Tuning a helical minibinder against an aldehyde-activating protein

The binder covers a patch of strands, loops and short helical turns on an aldehyde-activating protein from Alphaproteobacteria. Much of this surface comes from the target's C-terminal stretch, which mixes nonpolar side chains with acidic ones and exposed backbone.

The target sequence: MRGQKLCLGRTSLLCDRAHVVARNGRPDMIYHAQCACGAVKMEADGEPLVQCYCHCNSCRSRTGSPVSAPVLWPRPKIRFVSGEDKLRRYSKNNHPEGGVLTCGVCNGLVGVYLADAGLFDIFAGLFSDLKFTPTVHLNYENAVLPIKDGLPKLKDMPADWGGSGEFMVE

The starting binder: QEREERLERQAEAALRWNATMFAKMAKFKFADEDDPEKVARLMRKMLERELEALRKFLELVRAALQ

Modelled complex:
């Protein structure tokens, strides 16, 4: 219990920051996201692997938006603080673990578990404390809203994620 | 002139993005792998795919600047 009983004498030097060791070891941003109603709450540990725009048909159909904004971490960096039991998962191809996640209370879209790649997407708009700083466009061959922002445009996905790895002129 | 500068920035961004992602993905994918020769072989394979994709993109940029 040193945890938070974390010494009332103050997080004594010995107890100091036990629950925030990562905060003190380096730029230890823990980002906080939640679904629209707040029933599902998540923490993302550290900087995302990538922040991107996605133009794929599936994302457009799911969100009703001409483009979506996935933010990706390795799955172990994502922790459900509460409401994991309220998630609903849909996989078009009946994947045993991966798929699109929504809140079972408010139907809000949460993210996508890319299980074969070991990556977890939380959509950028769900964070209260992450500045969206995209570096790439995915699935640009399906774009209905071209964005000439000088960022790289992948035709589909990186090769390591099952795509061609090919870029397009914007 | 503006179009040429924009395409050149896009090419630089793609090169930088691939280099950054190569480093991140190698760290992520091989964190638990302790055979250094296997790691080197897999990293070389990843790098070869990324270099070929960049070569194809630079050809597209060159064609677009014609």
């Amino acid at each position: 219990m040193r945890g938070q009983k974390l010494c009332l004498g103050r997080t004594s030097l010995l107890c100091d920051r036990a629950h925030v060791v990562a905060r003190n070891g380096r730029p230890d941003m823990i980002y906080h996201a939640q679904c629209a109603c707040g029933a599902v709450k998540m923490e993302a540990d550290g900087e995302p692997l990538v922040q991107c725009y996605c133009h794929c048909n599936s994302c457009r159909s799911r969100t009703g938006s001409p483009v979506s904004a996935p933010v990706l971490w390795p799955r172990p960096k994502i922790r459900f603080v509460s409401g994991e039991d309220k998630l609903r998962r849909y996989s078009k191809n009946n994947h045993p673990e991966g798929g699109v996640l929504t809140c079972g209370v408010c139907n809000g879209l949460v993210g996508v578990y890319l299980a074969d790649a070991g990556l977890f997407d939380i959509f950028a708009g769900l964070f209260s404390d992450l500045k969206f700083t995209p570096t790439v466009h995915l699935n640009y061959e399906n774009a209905v809203l071209p964005i000439k922002d000088g960022l790289p445009k992948l035709k589909d996905m990186p090769a390591d994620w099952g795509g061609s790895g090919e870029f397009m002129v914007e | 002139q503006e179009r040429e500068e924009r395409l050149e920035r896009q090419a630089e961004a793609a090169l930088r993005w691939n280099a950054t992602m190569f480093a991140k993905m190698a760290k992520f994918k091989f964190a638990d792998e302790d055979d250094p020769e296997k790691v080197a072989r897999l990293m070389r394979k990843m790098l070869e795919r990324e270099l070929e994709a960049l070569r194809k993109f630079l050809e597209l940029v060159r064609a677009a600047l014609q």

The binder has 66 residues and meets the target with two helices. Every mutation is in the binder, and any residue numbered above 66 belongs to the target. All structures and binding outcomes here come from computation rather than measurement. Each design is built on, and compared with, the best so far, called the working design.

1. Trp17→Gln replaces a first-helix ring that lies against the target's Val50, Thr135, Val136, Pro152, Leu154 and Pro158 and hydrogen-bonds to Thr135. The predicted affinity falls far short of the starting binder's, which remains the working design. The variant cannot be placed reliably on the target. Glutamine can form hydrogen bonds, but it probably cannot replace the broad nonpolar face of tryptophan.

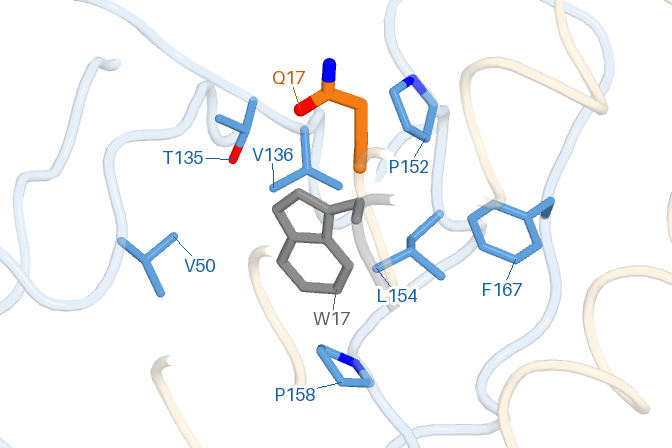
Trp17→Gln, with the old side chain in gray, the new one in orange, and target residues including Thr135, Val136 and Pro152 in blue. The close-ups each come from a single predicted structure, whose polar contacts are dashed; only those that persist from model to model count as bonds in the text.

2. Arg6→Glu + Lys24→Phe + Phe28→Ile alters both ends of the first helix. Arg6 forms a salt bridge with the target's Glu170, Lys24 hydrogen-bonds to the backbone of target Leu49, and Phe28 rests on Pro74, Gly118 and Leu119. Relative to the working design, the set makes the predicted interaction weaker and is dropped. Glu6 now faces a like charge, Phe24 meets target Leu49, Leu119 and Trp161, and Ile28 shifts to Leu49. The binder's Gln10 and Trp17 also lose hydrogen bonds, so several causes are plausible.

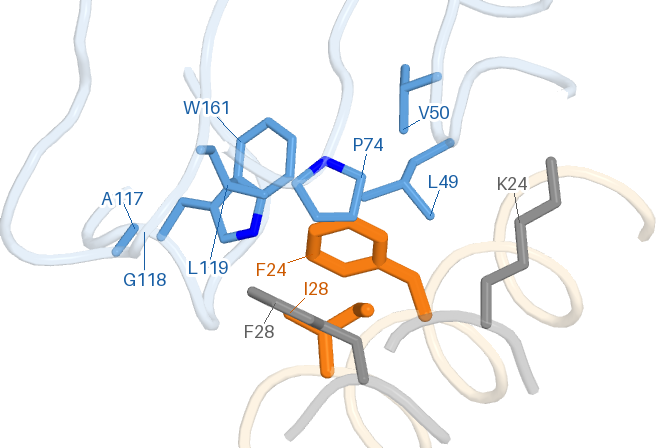
Phe28→Ile and Lys24→Phe beside the target's Leu49, Pro74, Leu119 and Trp161.

3. Ala14→Val enlarges a small first-helix residue touching the target's Phe167. This variant is predicted to be a stronger binder and becomes the working design. Valine reaches both Pro152 and Phe167. The binder's Trp17 and Ala53 also gain contact with Phe167, although Trp17 leaves target Val50 and Pro158. The added methyl groups probably fill a gap between nonpolar rings.

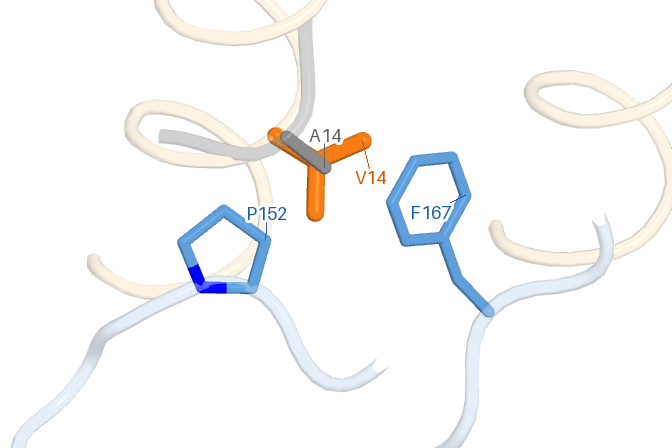
Ala14→Val with the target's Pro152 and Phe167.

4. Lys24→Arg changes the residue that lies along the target's Leu49 and hydrogen-bonds to its backbone. The computed affinity roughly equals that of the working design, so lysine stays. Arginine makes the same contacts, suggesting that either long side chain can bring a hydrogen-bond donor to this strand.

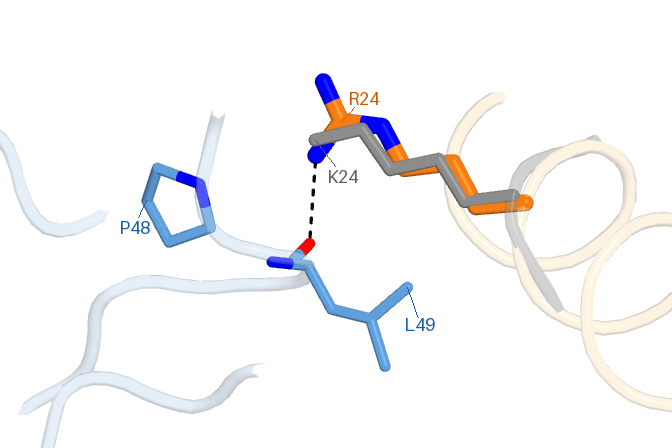
Lys24→Arg near the target's Pro48 and Leu49.

5. Lys29→Arg + Phe57→Arg + Leu60→Trp involves both helices. Lys29 pairs with the target's Asp160. On the second helix, Phe57 lies against Phe167, Met168 and Val169, while Leu60 grazes Phe167 and Val169. Together the mutations make the modelled interaction much weaker, and the set is rejected. Arg29 keeps the salt bridge and adds a hydrogen bond to the Ala117 backbone, Trp60 meets Val169, and Arg57 finds no lasting partner. Trading a ring for a charge beside nonpolar residues is a likely cost, though this design does not isolate it.

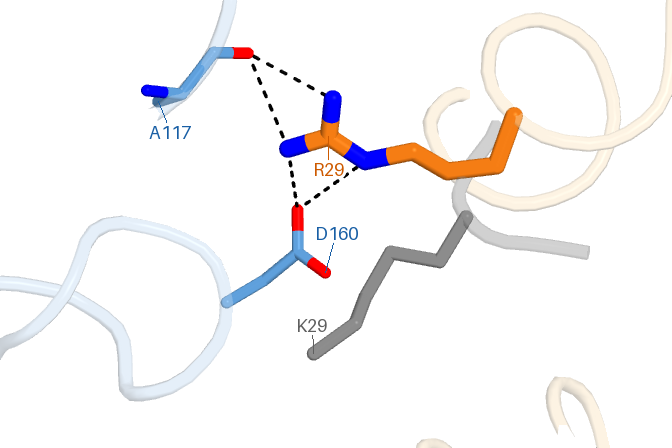
Lys29→Arg with the target's Ala117 and Asp160.

6. Ala13→Tyr puts a large ring where a first-helix methyl group touches the target's Pro152. The variant is expected to bind more weakly than the working design, so alanine stays. Tyrosine reaches Gly150 and Leu151 as well as Pro152, and the contacts alone do not explain the loss. The ring may be too bulky so close to this loop.

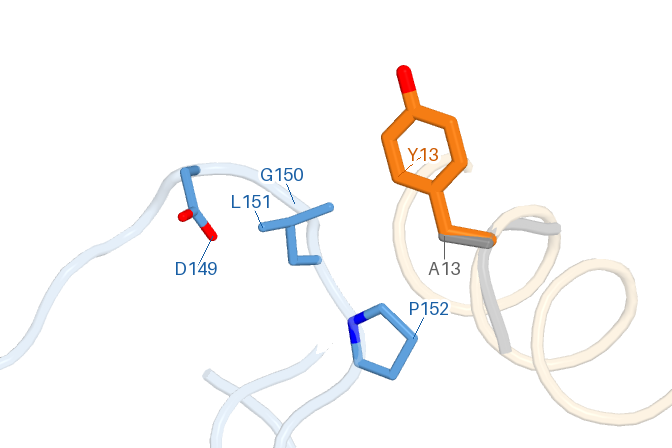
Ala13→Tyr beside the target's Gly150, Leu151 and Pro152.

7. Phe28→Asn replaces the ring resting on the target's Pro74 and Leu119. The predicted affinity trails that of the working design, and phenylalanine is kept. Asparagine only brushes Pro74, probably because it is too short and polar to cover this nonpolar strand surface.

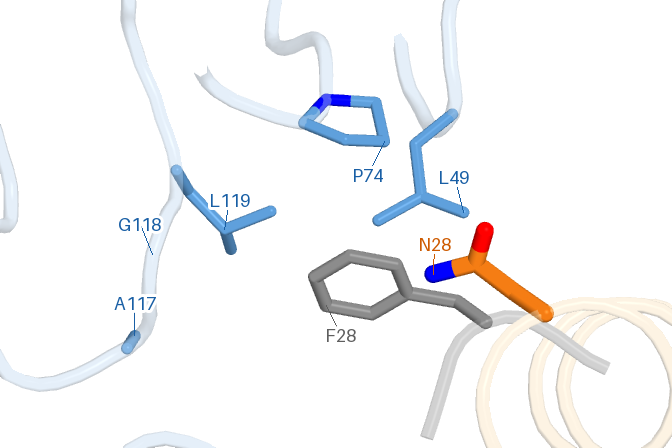
Phe28→Asn with target residues including Pro74 and Leu119.

8. In Arg9→Gln + Gln10→Glu + Phe57→Tyr, the original Arg9 skims the target's Gly150, Gln10 hydrogen-bonds to the backbone of Leu151, Met168 and Glu170, and Phe57 covers Phe167 through Val169. Relative to the working design, the combination weakens predicted binding and is dropped. Gln9 has no stable contact, Glu10 loses the backbone bonds and sits near the like charge of Glu170, and Tyr57 retains only Phe167. Glutamate lacks the amide's hydrogen-bond donor, which may matter alongside the reduced packing at position 57.

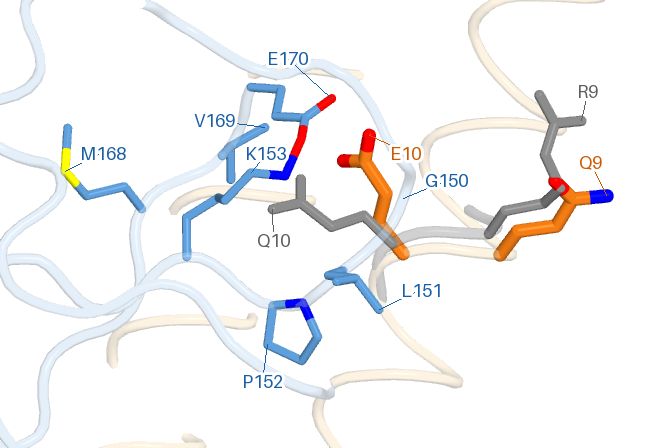
Gln10→Glu and Arg9→Gln near the target's Gly150, Leu151, Met168 and Glu170.

9. Leu60→Gln makes a polar residue of one that lightly touches the target's Phe167 and Val169. In predicted binding, the variant is about level with the working design, so it is not adopted. Gln60 hydrogen-bonds to the Phe167 backbone. Elsewhere in the binder, Arg6 gains contact with Glu170 and Ala53 loses Phe167. These small changes may cancel.

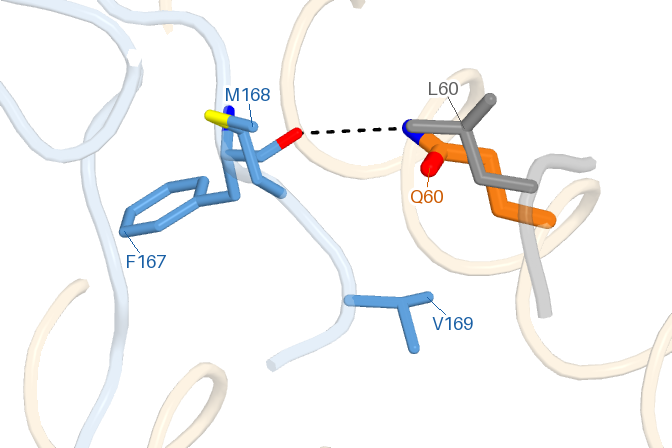
Leu60→Gln beside the target's Phe167, Met168 and Val169.

10. Phe57→Val shrinks the side chain covering the target's Phe167, Met168 and Val169. The computed affinity falls far below that of the working design, which is retained. Valine makes no lasting contact, the binder's Gln10 loses its bond to Leu151, and its Lys29 loses the Asp160 salt bridge. New contacts from binder Arg49 and Lys56 do not compensate. Position 57 seems to need reach as well as nonpolar character.

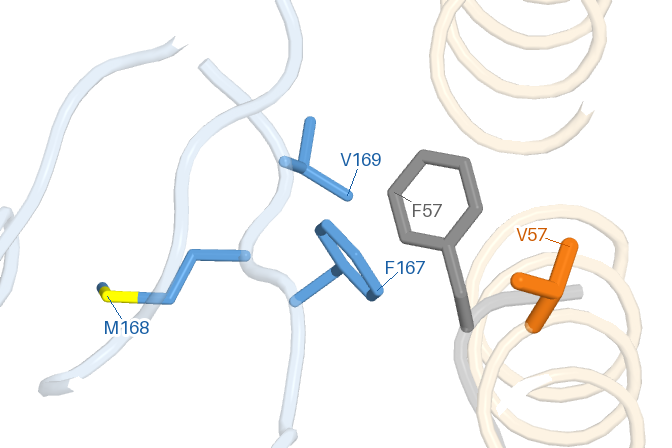
Phe57→Val with the target's Phe167, Met168 and Val169.

11. Arg6→Leu + Lys24→Arg + Phe57→Met changes, respectively, a positive charge near the target's Lys148, the donor to target Leu49, and the ring over Phe167 through Val169. The set makes the modelled interaction weaker and is discarded. Leu6 meets Val169 and Glu170, Arg24 keeps the backbone bond, and Met57 touches only Phe167. The binder's Gln10 also loses its bonds to Met168 and Glu170. Since Lys24→Arg was neutral alone, the other mutations are likelier causes.

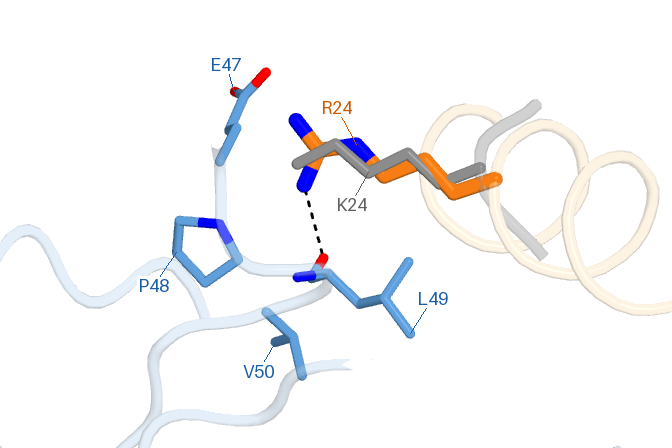
Lys24→Arg with the target's Glu47, Pro48, Leu49 and Val50.

12. Lys29→Arg, now alone, changes the first-helix partner of the target's Asp160. The variant is predicted to bind more strongly and becomes the working design. Arginine keeps the salt bridge and also hydrogen-bonds to the Ala117 backbone, while the binder's Arg49 gives up its own bridge to Asp160. The broad guanidinium group probably helps by serving both partners at once, a benefit apparently masked in design 5.

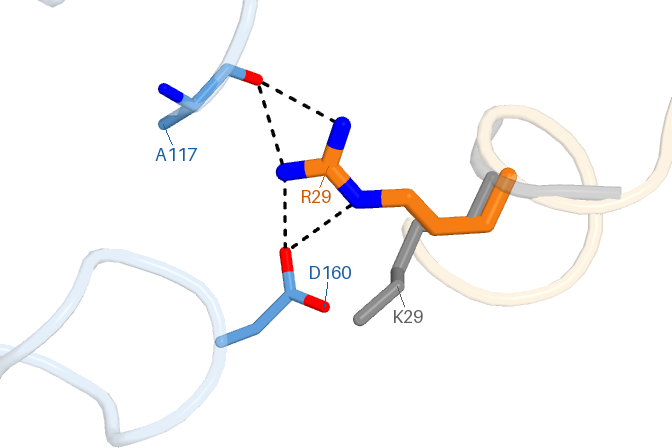
Lys29→Arg beside the target's Ala117 and Asp160.

13. Ala13→Met + Arg29→Asn + Val61→Ile replaces the methyl against the target's Pro152, the link to Ala117 and Asp160, and a second-helix residue grazing Val169. The expected affinity lags far behind that of the working design, so none is kept. Met13 and Ile61 touch what their predecessors did, but Asn29 hardly reaches Asp160, which pairs with binder Arg49 again. Losing Arg29's bonds is a plausible cause, perhaps with crowding at position 13.

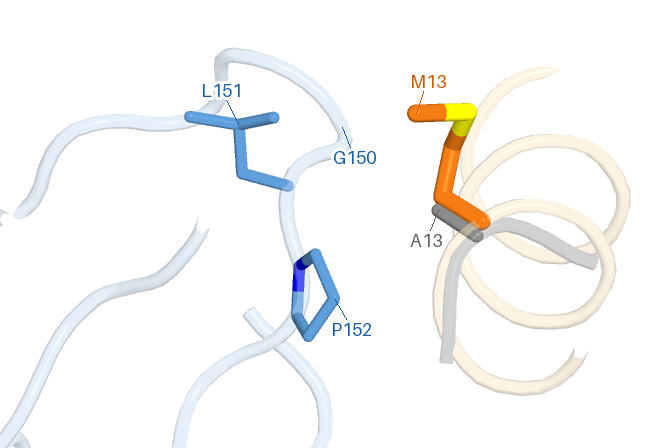
Ala13→Met near the target's Gly150, Leu151 and Pro152.

14. Ala19→Ile enlarges a first-helix residue with no persistent target contact. It makes the predicted interaction neither clearly stronger nor weaker, and the working design is unchanged. Isoleucine finds no partner either, presumably because this position lies outside the interface.

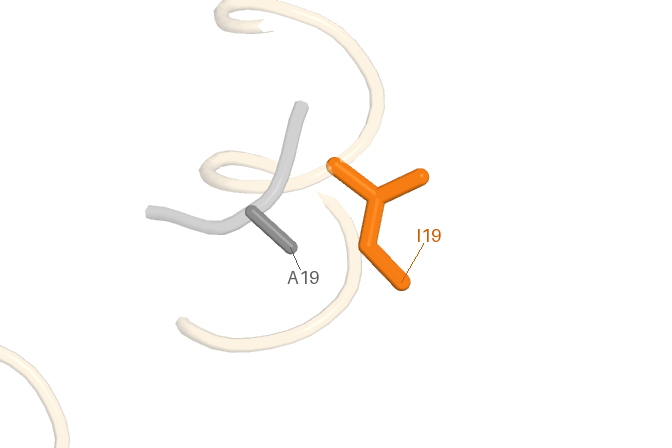
Ala19→Ile, with no target residue near enough to be drawn.

15. Arg6→Gln + Asn18→Ala + Leu60→Gln removes the charge near the target's Lys148, trims a first-helix residue lying against Phe167, and replaces the leucine skimming Phe167 and Val169. This variant is a stronger binder in the prediction, and all three mutations enter the working design. Gln6 hydrogen-bonds to Glu170 and Gln60 to the Phe167 backbone. Ala18 only brushes Phe167, which the binder's Leu54 now contacts. Leu60→Gln was neutral earlier, so reduced repulsion or better packing around Phe167 may contribute, but the credit cannot be assigned.

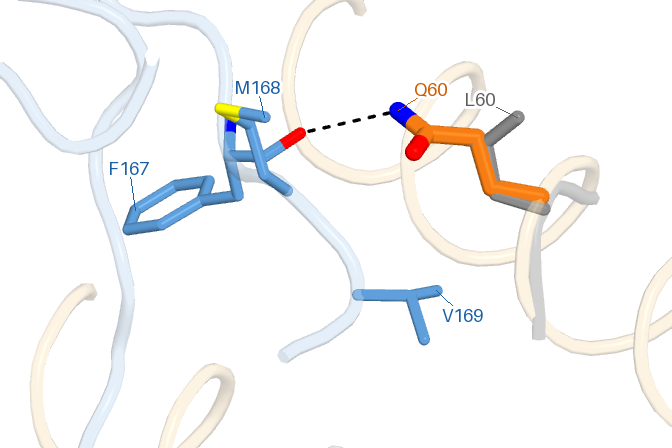
Leu60→Gln with the target's Phe167, Met168 and Val169.

16. Arg29→Glu + Phe57→Ala + Gln60→Pro alters the link to the target's Ala117 and Asp160, the ring over Phe167 through Val169, and the bond to the Phe167 backbone. The predicted affinity is far below that of the working design, and the set is rejected. No reliable bound arrangement emerges, so new contacts cannot be read. Repulsion from Asp160, loss of the ring and a helix disrupted by proline could each contribute.

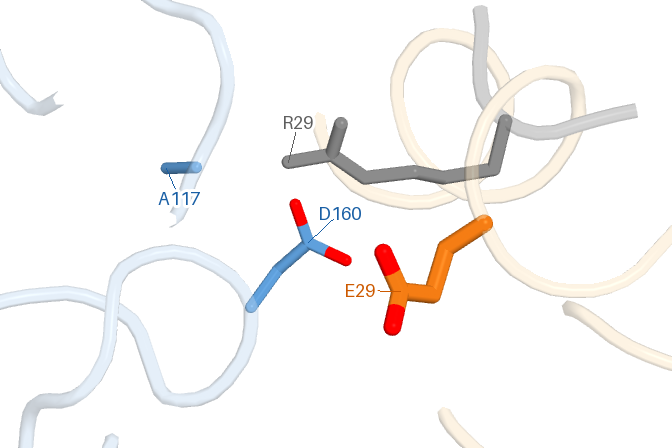
Arg29→Glu, laid onto the earlier design's pose, near the target's Ala117 and Asp160.

17. In Gln6→Glu + Gln10→Phe + Phe28→Ile, the outgoing Gln6 bonds to the target's Glu170, Gln10 bonds to the backbone of Leu151, Met168 and Glu170, and Phe28 covers Pro74 and Leu119. The set leaves the modelled interaction about as strong as before and is not adopted. Glu6 loses contact, Phe10 lies against Gly150, Pro152, Val169 and Glu170, and Ile28 meets target Leu49 and Pro74. The binder's Met21 and Met25 also reach Leu49. New nonpolar packing may offset the lost hydrogen bonds.

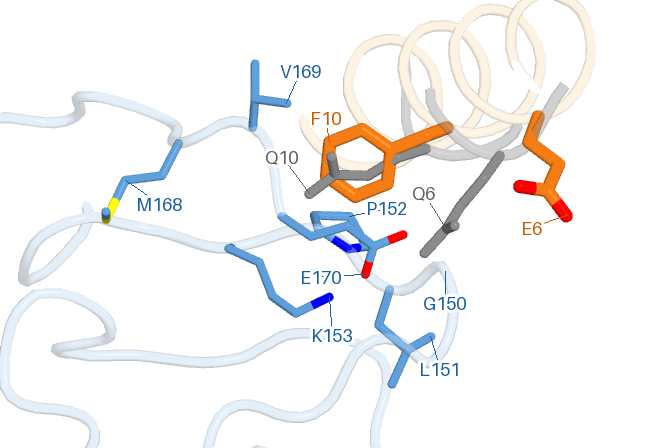
Gln10→Phe and Gln6→Glu with target residues including Gly150, Pro152, Val169 and Glu170.

18. Gln6→Glu + Gln10→Phe + Met43→Arg replaces the same hydrogen-bonding glutamines near the target's Glu170, along with a second-helix methionine that has no regular target contact. The variant is predicted to be a much weaker binder than the working design and is dropped. It cannot be positioned with confidence, so contacts offer no explanation. Arg43 may disturb the binder's own fold, but this design also lacks the Ile28 of design 17.

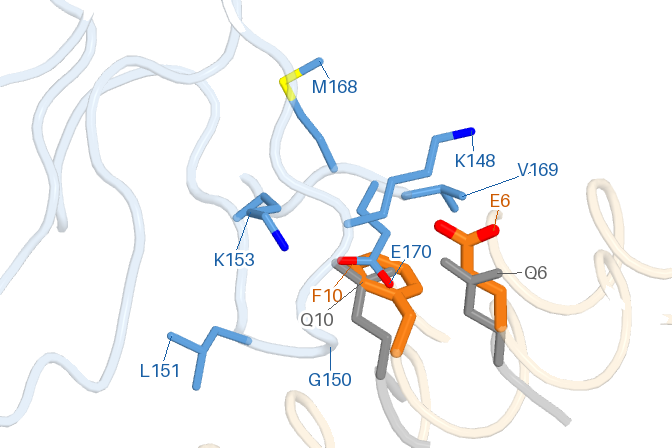
Gln10→Phe and Gln6→Glu, laid onto the earlier design's pose, near the target's Lys148, Gly150 and Glu170.

The best overall is design 15, which carries Arg6→Gln + Ala14→Val + Asn18→Ala + Lys29→Arg + Leu60→Gln. It is predicted to bind far more strongly than the starting binder, and its interface is modelled with confidence.

Its sequence: QEREEQLERQAEAVLRWAATMFAKMAKFRFADEDDPEKVARLMRKMLERELEALRKFLEQVRAALQ

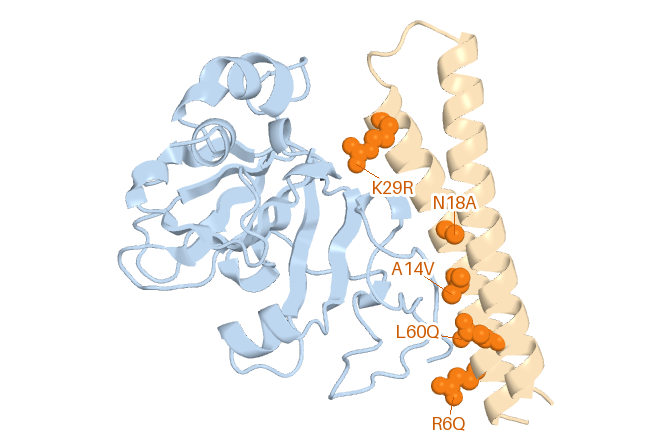
The final complex, with the target in pale blue, the binder in pale orange, and side chains that differ from the start as orange spheres.

The predictions favor large aromatic anchors on the binder: Trp17 against the target's Thr135, Val136, Pro152, Leu154 and Phe167, and Phe57 across Phe167 through Val169. Near Pro152 they favor a close fit, with valine at binder position 14 and a small alanine at 13. Position 28 does best with a nonpolar side chain, such as phenylalanine, over the target's Pro74 and Leu119.

Around this core, they favor side chains that hydrogen-bond to target backbone: arginine at 29, linking Ala117 with the Asp160 side chain, lysine or arginine at 24, and glutamine at 10, although phenylalanine is tolerated there in one combination. Glutamines at 6 and 60 with alanine at 18 are favored as a group.

The predictions argue against shrinking either anchor, placing a bulky ring at 13, or putting a short polar residue at 28. Acidic residues facing the target's Asp160 or Glu170 also look unhelpful, though that evidence comes only from combined mutations.